# A helical minibinder against a Chaetoceros single-stranded DNA binding protein

A phenylalanine on a β-strand near the end of the target chain was the landmark of this site, with nonpolar side chains from the binder's helices gathered around its ring. The target was a single-stranded DNA binding protein from Chaetoceros, possibly one domain of it, and its partner was a 73-residue minibinder. Every structure and binding effect described here was predicted by computation rather than measured.

Target sequence: MNYTNFLIRVISQPERSIFNVNNEDIIYAEFIAKFYQYRNNAYTLCKIKVWGNLAYDVLRYYNKNDFLMVEGSLSTENSTFEKLDINTSINITASKIYPFALMKKTK

Starting binder: SKAELERLERMPRDPSNLNEVLEELLQMIMDKSPESPPMKEMTKRIMREKFAASSDEQKREMLRMLIEIAESQ

Predicted starting complex, target first:
């Protein structure tokens, strides 16, 4: 798994989600983003997951179409062991997020 | 700055000029950013590191993306 920086564009508006474990609700943020694979002149869609205090910053400050620098670990989401699929979505668990270019909004 | 973007778009680049184009694009993008100066400098440094680690083909792709970002601002 590669830990590095990704330049991404936010595709879906970041949303609050809840992960319940051991009767404890853990709040996190997630959104769909794309990053470009330089080798193929193409992009890859991925899901960005953000935990802890960073999640609150994401929910408060970033919006669809923003360009962000994300530092984190790339992984594939495995489906369950069911016969359903071996096709997995790409996930990034973000440890740091930096604004690269925020799209201005008209009041 | 639109004239600057058009200049950068139409210039074919030899390898020695790619770093100059990168710096101009990063500055254009950061000039419109509301972030603090230290954050802007850190962001530029991260982009320089990624650029330096990239092949010439990858560098050109990065520049195309940065032009697209600058145009969308």
């Amino acid at each position: 798994m590669n830990y590095t920086n990704f330049l991404i564009r936010v595709i879906s508006q970041p949303e609050r989600s809840i992960f319940n474990v051991n009767n404890e609700d853990i709040i996190y943020a997630e959104f769909i983003a794309k990053f470009y694979q330089y080798r193929n002149n193409a992009y890859t869609l991925c899901k960005i997951k953000v935990w802890g205090n960073l999640a609150y910053d994401v929910l408060r400050y970033y919006n669809k179409n923003d360009f962000l620098m994300v530092e984190g670990s790339l992984s594939t989401e495995n489906s369950t062991f069911e016969k359903l699929d071996i096709n997995t979505s790409i996930n990034i668990t973000a440890s740091k997020i930096y604004p690269f270019a925020l799209m201005k909004k008209t009041k | 700055s639109k004239a600057e973007l058009e200049r950068l778009e139409r210039m074919p680049r030899d390898p020695s000029n790619l770093n100059e184009v990168l710096e101009e694009l990063l500055q254009m993008i950061m000039d419109k950013s509301p972030e603090s100066p230290p954050m802007k400098e850190m962001t530029k440094r991260i982009m320089r590191e990624k650029f330096a680690a990239s092949s010439d083909e990858q560098k050109r792709e990065m520049l195309r993306m940065l032009i697209e970002i600058a145009e969308s601002q």

In the starting design, which served as the first lead, binder L26, I29, M30, T43, M47, L66 and I69 surrounded that phenylalanine, target F100. The binder's third helix also lay against target N5, M69 and Y98, while its fourth reached target Y38 and F67.

## R13A+E61N+I69T

With R13A+E61N+I69T, the binder was predicted to bind far less avidly, and the mutant was set aside. Binder E61 had rested against target Y38 and N41, and binder I69 against target F67 and F100, whereas R13 in helix 1 had no lasting contact. The mutant could not be placed reliably on the target, so the loss could not be traced to one substitution.

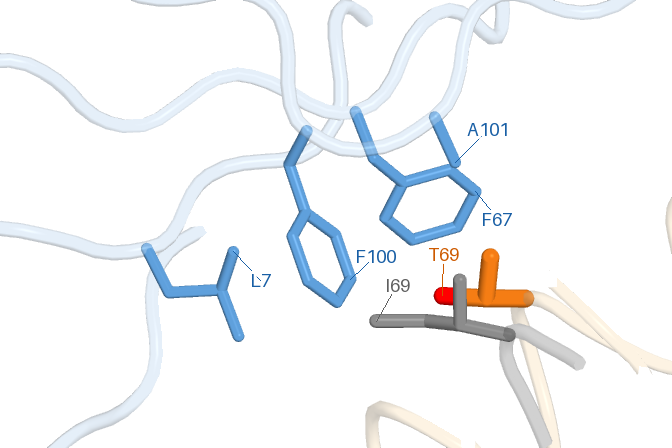
Binder I69T is shown with the old side chain in gray, the new one in orange and target L7, F67, F100 and A101 in blue. In every panel, a dashed line is a polar contact in that particular model; some don't hold up in repeat predictions, and the text doesn't count them.

## I29F+M62I+S72W

The prediction for I29F+M62I+S72W was reduced affinity, leaving the lead unchanged. Binder I29 had met target F100, binder M62 had met target Y38, and binder S72 had grazed target F67 and M103. Two new aromatic side chains may have crowded the interface, but no dependable model of the complex emerged to confirm this.

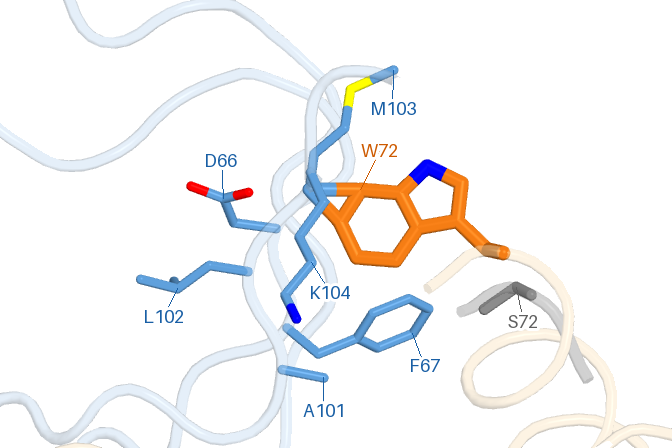
Binder S72W is shown near target F67, A101, L102 and M103.

## I46W+E68N+Q73E

Compared with the current lead, I46W+E68N+Q73E produced far looser predicted binding and was dropped. Binder I46 had sat among target N5, M69 and Y98, where tryptophan may have been too bulky. However, binder Q73 had also touched target A101, and binder E68, though without a steady partner, changed too. The mutant's placement was uncertain, and the cause stayed open.

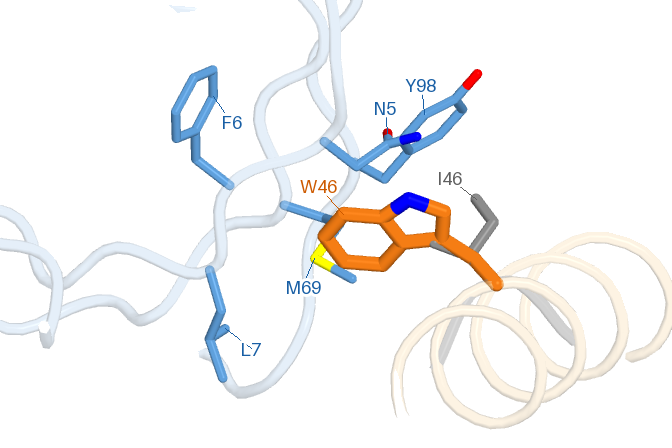
Binder I46W is laid onto the earlier design's pose beside target N5, L7, M69 and Y98.

## E61N

As for E61N alone, the binder ended up binding better in the prediction, and this mutant became the current lead. The glutamate in helix 4 had leaned on target Y38 and N41. Asparagine instead lay against target Y36 and Q37 and hydrogen-bonded to the backbone of Y36 and Y38. Its short amide can both donate and accept hydrogen bonds, which probably suited this stretch of main chain.

The binder also shifted, forming salt bridges from its K50 to target E71 and from its E57 to target R39. Binder K50 gained contact with target Y98, while binder E35, M42 and I46 parted from target P99, Y98 and M69, respectively.

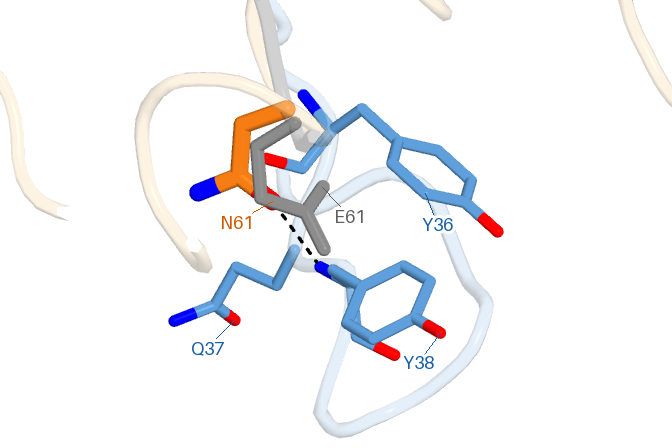
Binder E61N is shown with target Y36, Q37 and Y38, the old binder laid onto the new pose.

## T43F

In the modelled complex, T43F was an affinity-reducing substitution and was not kept. Binder T43, in helix 3, had touched target F100, and phenylalanine reached both that ring and target P99. The broader contact did not help, perhaps because the space around target F100 better accommodated a small side chain.

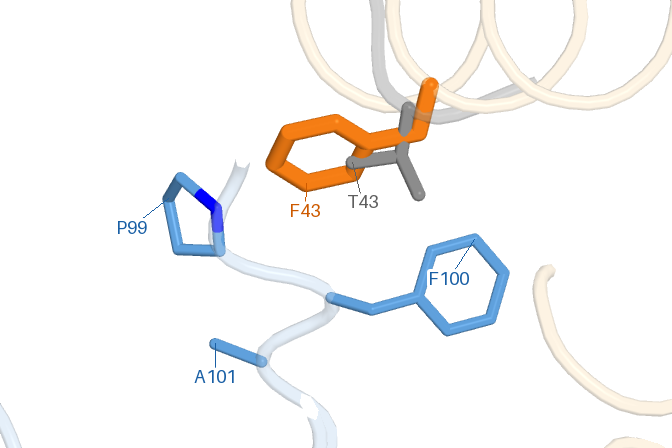
Binder T43F is shown beside target P99, F100 and A101.

## L26V+K50G+L66Y

With L26V+K50G+L66Y, the binder was expected to hold the target far less avidly, and the current lead stood. Binder L26 and L66 had flanked target F100, with L66 also meeting target L7. Binder K50 had stretched along target N5, M69 and Y98 and paired with target E71. Glycine could not supply that salt bridge, but the nonpolar cluster was altered at the same time, and no reliable arrangement was found.

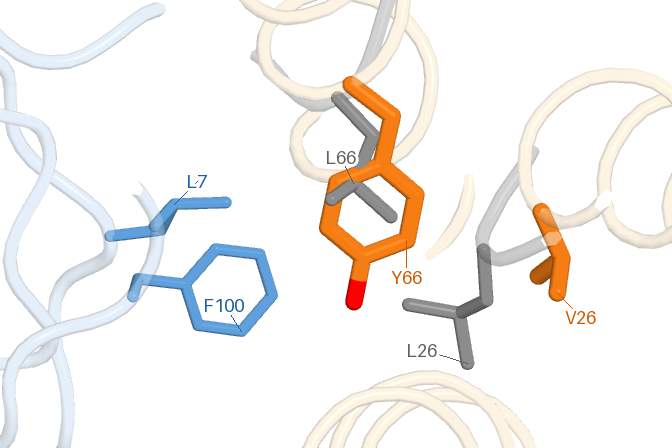
Binder L66Y and L26V are shown with target L7 and F100.

## N61W

N61W was computed to be strongly affinity-reducing, so asparagine stayed. Tryptophan made a hydrogen bond to target Y36 and spread over Y36, Y38, R39 and N41, but gave up the asparagine's bonds to the target backbone. The binder moved, its K50 lost the salt bridge to target E71, and its I46 and K50 both left target Y98. Polar fit at position 61 appeared to matter more than size.

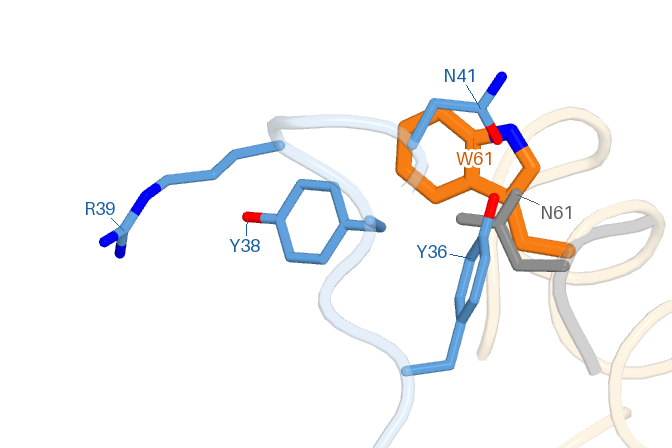
Binder N61W is shown with target Y36, Y38, R39 and N41, the old binder laid onto the new pose.

## E68I

Relative to the current lead, E68I gave much looser predicted binding and was discarded. In the lead, binder E68 on helix 4 formed salt bridges with target R9 and K34, hydrogen-bonded to target Y43 and rested on target F67. Isoleucine could replace none of the polar interactions, which plausibly explained why the mutant found no well-defined position.

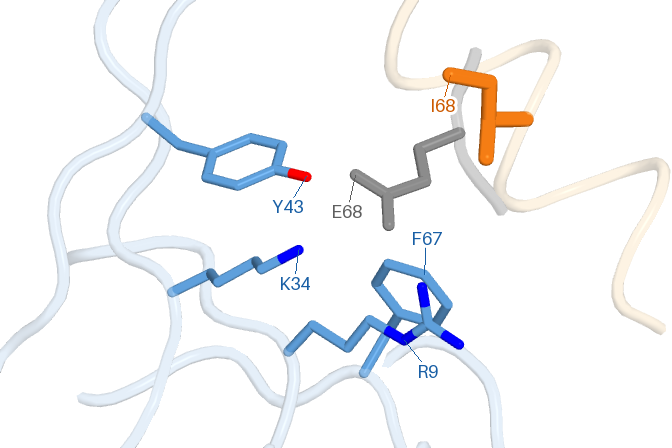
Binder E68I is shown among target R9, K34, Y43 and F67.

## I69M

As for I69M, the binder was predicted to bind about as well as before, and the lead kept its isoleucine. Both side chains lay against target F67 and F100, and a new hydrogen bond from binder K50 to target Y98 brought no evident benefit. The two target rings seemed to accept either a branched or an unbranched nonpolar neighbour.

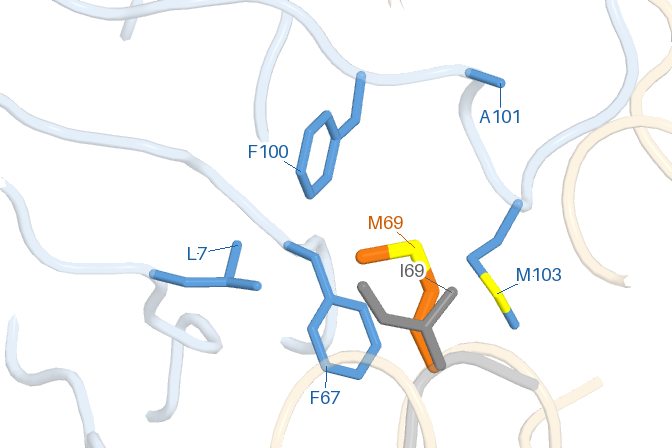
Binder I69M is shown with target L7, F67, F100 and M103.

## M62S

For the binder in complex with the target, M62S lowered the computed affinity and was not carried forward. Binder M62 had reached from helix 4 to target M69, whereas serine only brushed target L7. Binder I46 gained contact with target M69, and binder E68 with target Y43, but these apparently did not make up for the lost nonpolar bulk.

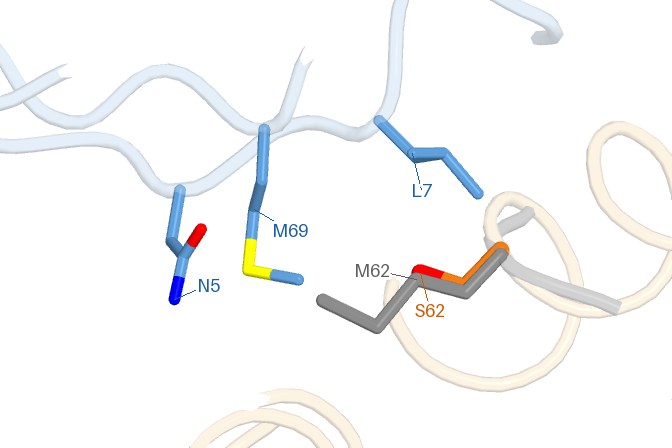
Binder M62S is shown near target N5, L7 and M69.

## M65G

With M65G, the binder was modelled as binding less avidly, and methionine was retained. Binder M65 had nestled among target L7, I8, R9, F35, Y36, Y43 and F67. Glycine kept only a glancing contact with target L7, and the salt bridge from binder E57 to target R39 disappeared. The substitution probably left a pocket empty and may also have loosened helix 4.

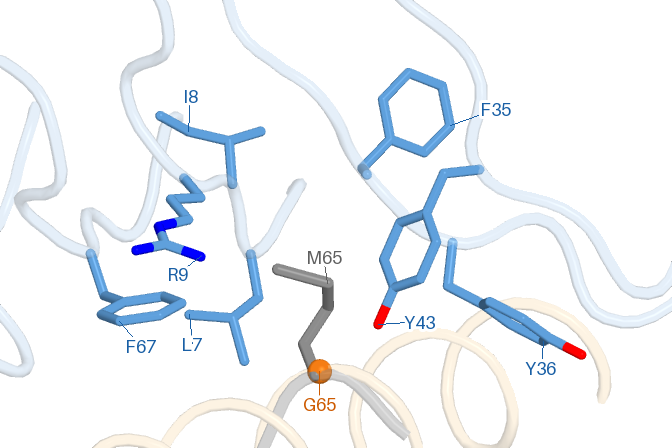
Binder M65G is shown amid target L7, R9, F35, Y36, Y43 and F67.

## P34W

P34W was classed as affinity-neutral in the prediction and was not adopted. Binder P34, in a loop, had skimmed target L102, and tryptophan lay against target K105 instead. Binder S33 gained a hydrogen bond to the backbone of target A101, and binder I69 reached target L102. These additions at the rim of the site seemed to count for little.

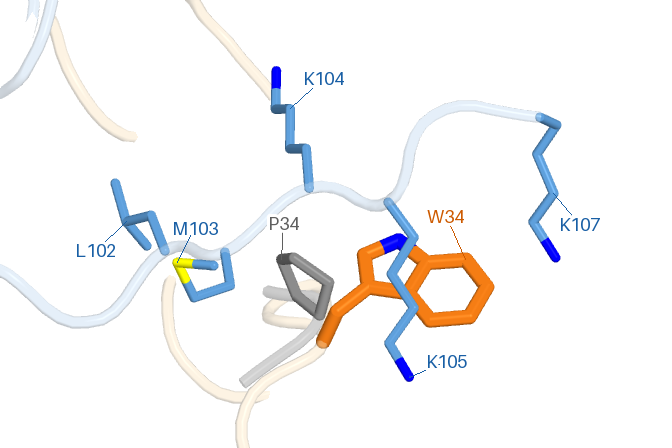
Binder P34W is shown alongside target L102, M103, K104 and K105.

## E35F+I46W+E68Y

Set against the current lead, E35F+I46W+E68Y produced far looser computed binding and was rejected. The phenylalanine gave binder position 35 contacts with target P99 and L102, and the tryptophan exchanged target Y98 for N5, L7 and M69. The tyrosine hydrogen-bonded to target R9 and stayed against F67, but forfeited the salt bridges to R9 and K34. The binder also shifted, separating its K50 from target E71. The lost charge pairs offered a likely explanation, consistent with E68I, although no substitution was isolated here.

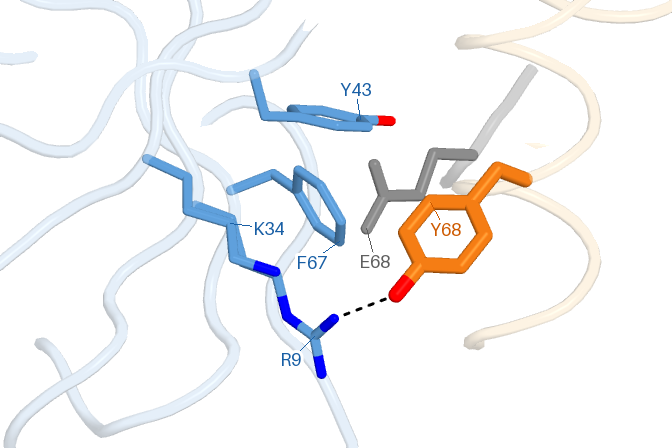
Binder E68Y is shown with target R9, K34, Y43 and F67.

## M47V+K50H+N61V

As for M47V+K50H+N61V, predicted binding ended up far worse, and the lead was unchanged. Binder M47 had spanned target M69 and F100, binder K50 had paired with target E71, and binder N61 had bonded to the target backbone. Valine lacks both methionine's reach and asparagine's amide, and histidine is mostly uncharged. Any of the three could have contributed, and the complex could not be modelled with confidence.

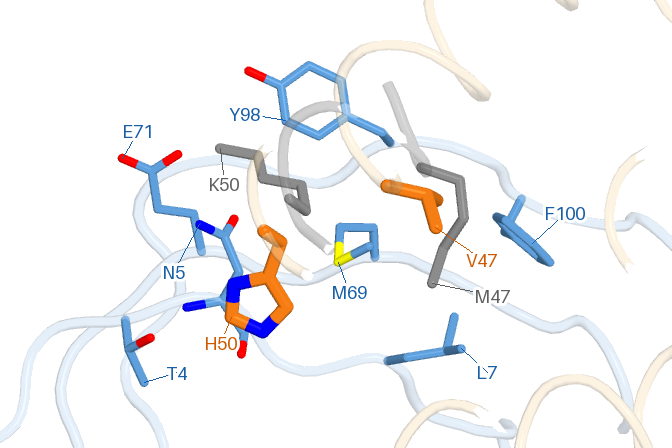
Binder K50H and M47V are shown with target N5, M69, E71, Y98 and F100.

## L66M

In the modelled complex, L66M was a strongly affinity-enhancing substitution, and it joined E61N in the current lead. Leucine at this helix 4 position had touched target L7 and F100, while methionine touched only F100. The contacts therefore did not explain the gain. One possibility was that a flexible, unbranched chain settled more easily beside the ring.

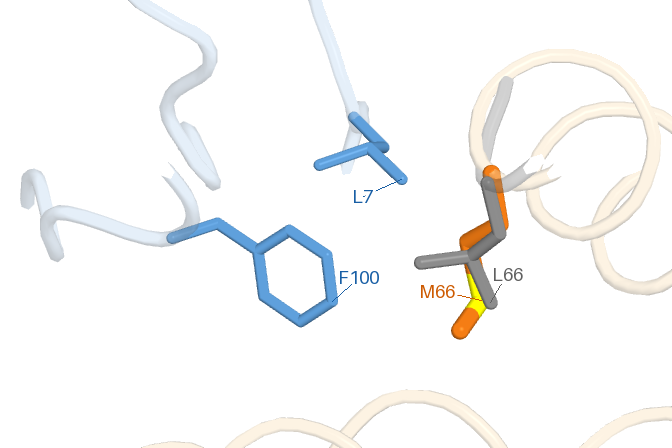
Binder L66M is shown next to target L7 and F100.

## P12I+R64M+I69T

With P12I+R64M+I69T, the binder was predicted to bind more avidly, and all three substitutions entered the lead. Binder P12 in helix 1 had lacked a steady partner, but isoleucine reached target Y38. Binder M64 kept the arginine's contact with target Y36 and added Y38, while binder T69 remained against target F67 and F100. Elsewhere, binder S72 gained a hydrogen bond to target R9, binder Q58 lost one to target T4, and binder I46 replaced K50 and M62 against target M69.

Nonpolar cover for target Y38 may have helped, but no single substitution could be credited. The result did show that I69T, earlier part of a much poorer mutant, was tolerated in this setting.

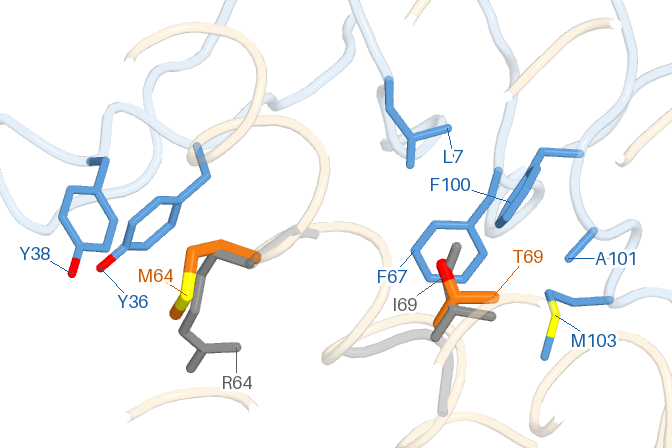
Binder I69T and R64M are shown with target Y36, Y38, F67 and F100.

## What the target wanted from a binder

The best design overall carried P12I+E61N+R64M+L66M+I69T. It was predicted to bind far better than the starting design, and its interface was modelled with confidence.

Final binder: SKAELERLERMIRDPSNLNEVLEELLQMIMDKSPESPPMKEMTKRIMREKFAASSDEQKRNMLMMMIETAESQ

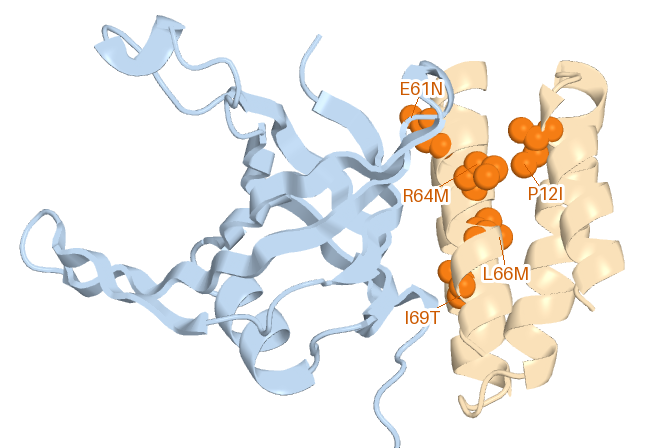
The whole final complex is shown with the target in pale blue, the binder in pale orange and the side chains that differ from the start as orange spheres.

The predictions favored a largely aliphatic collar around target F100, built from binder L26, I29, T43, M47 and M66, with methionine much preferred to leucine at 66. Binder position 69 accepted isoleucine, methionine or, alongside other substitutions, threonine. Long nonpolar side chains were favored at binder positions 62 and 65, the latter filling the pocket lined by target L7, Y36, Y43 and F67. Binder I12 and M64 against target Y38 were supported only as part of a combination.

Among polar residues, the predictions favored a small amide at binder position 61 for the backbone near target Y38, and a carboxylate at 68 for target R9, K34 and Y43. Lysine at binder position 50, facing target E71, also appeared valuable, though it was never changed alone. The predictions disfavored removing these charges, shrinking binder M62 or M65, and placing large aromatic side chains at binder positions 43 or 61, even when those rings touched more of the target.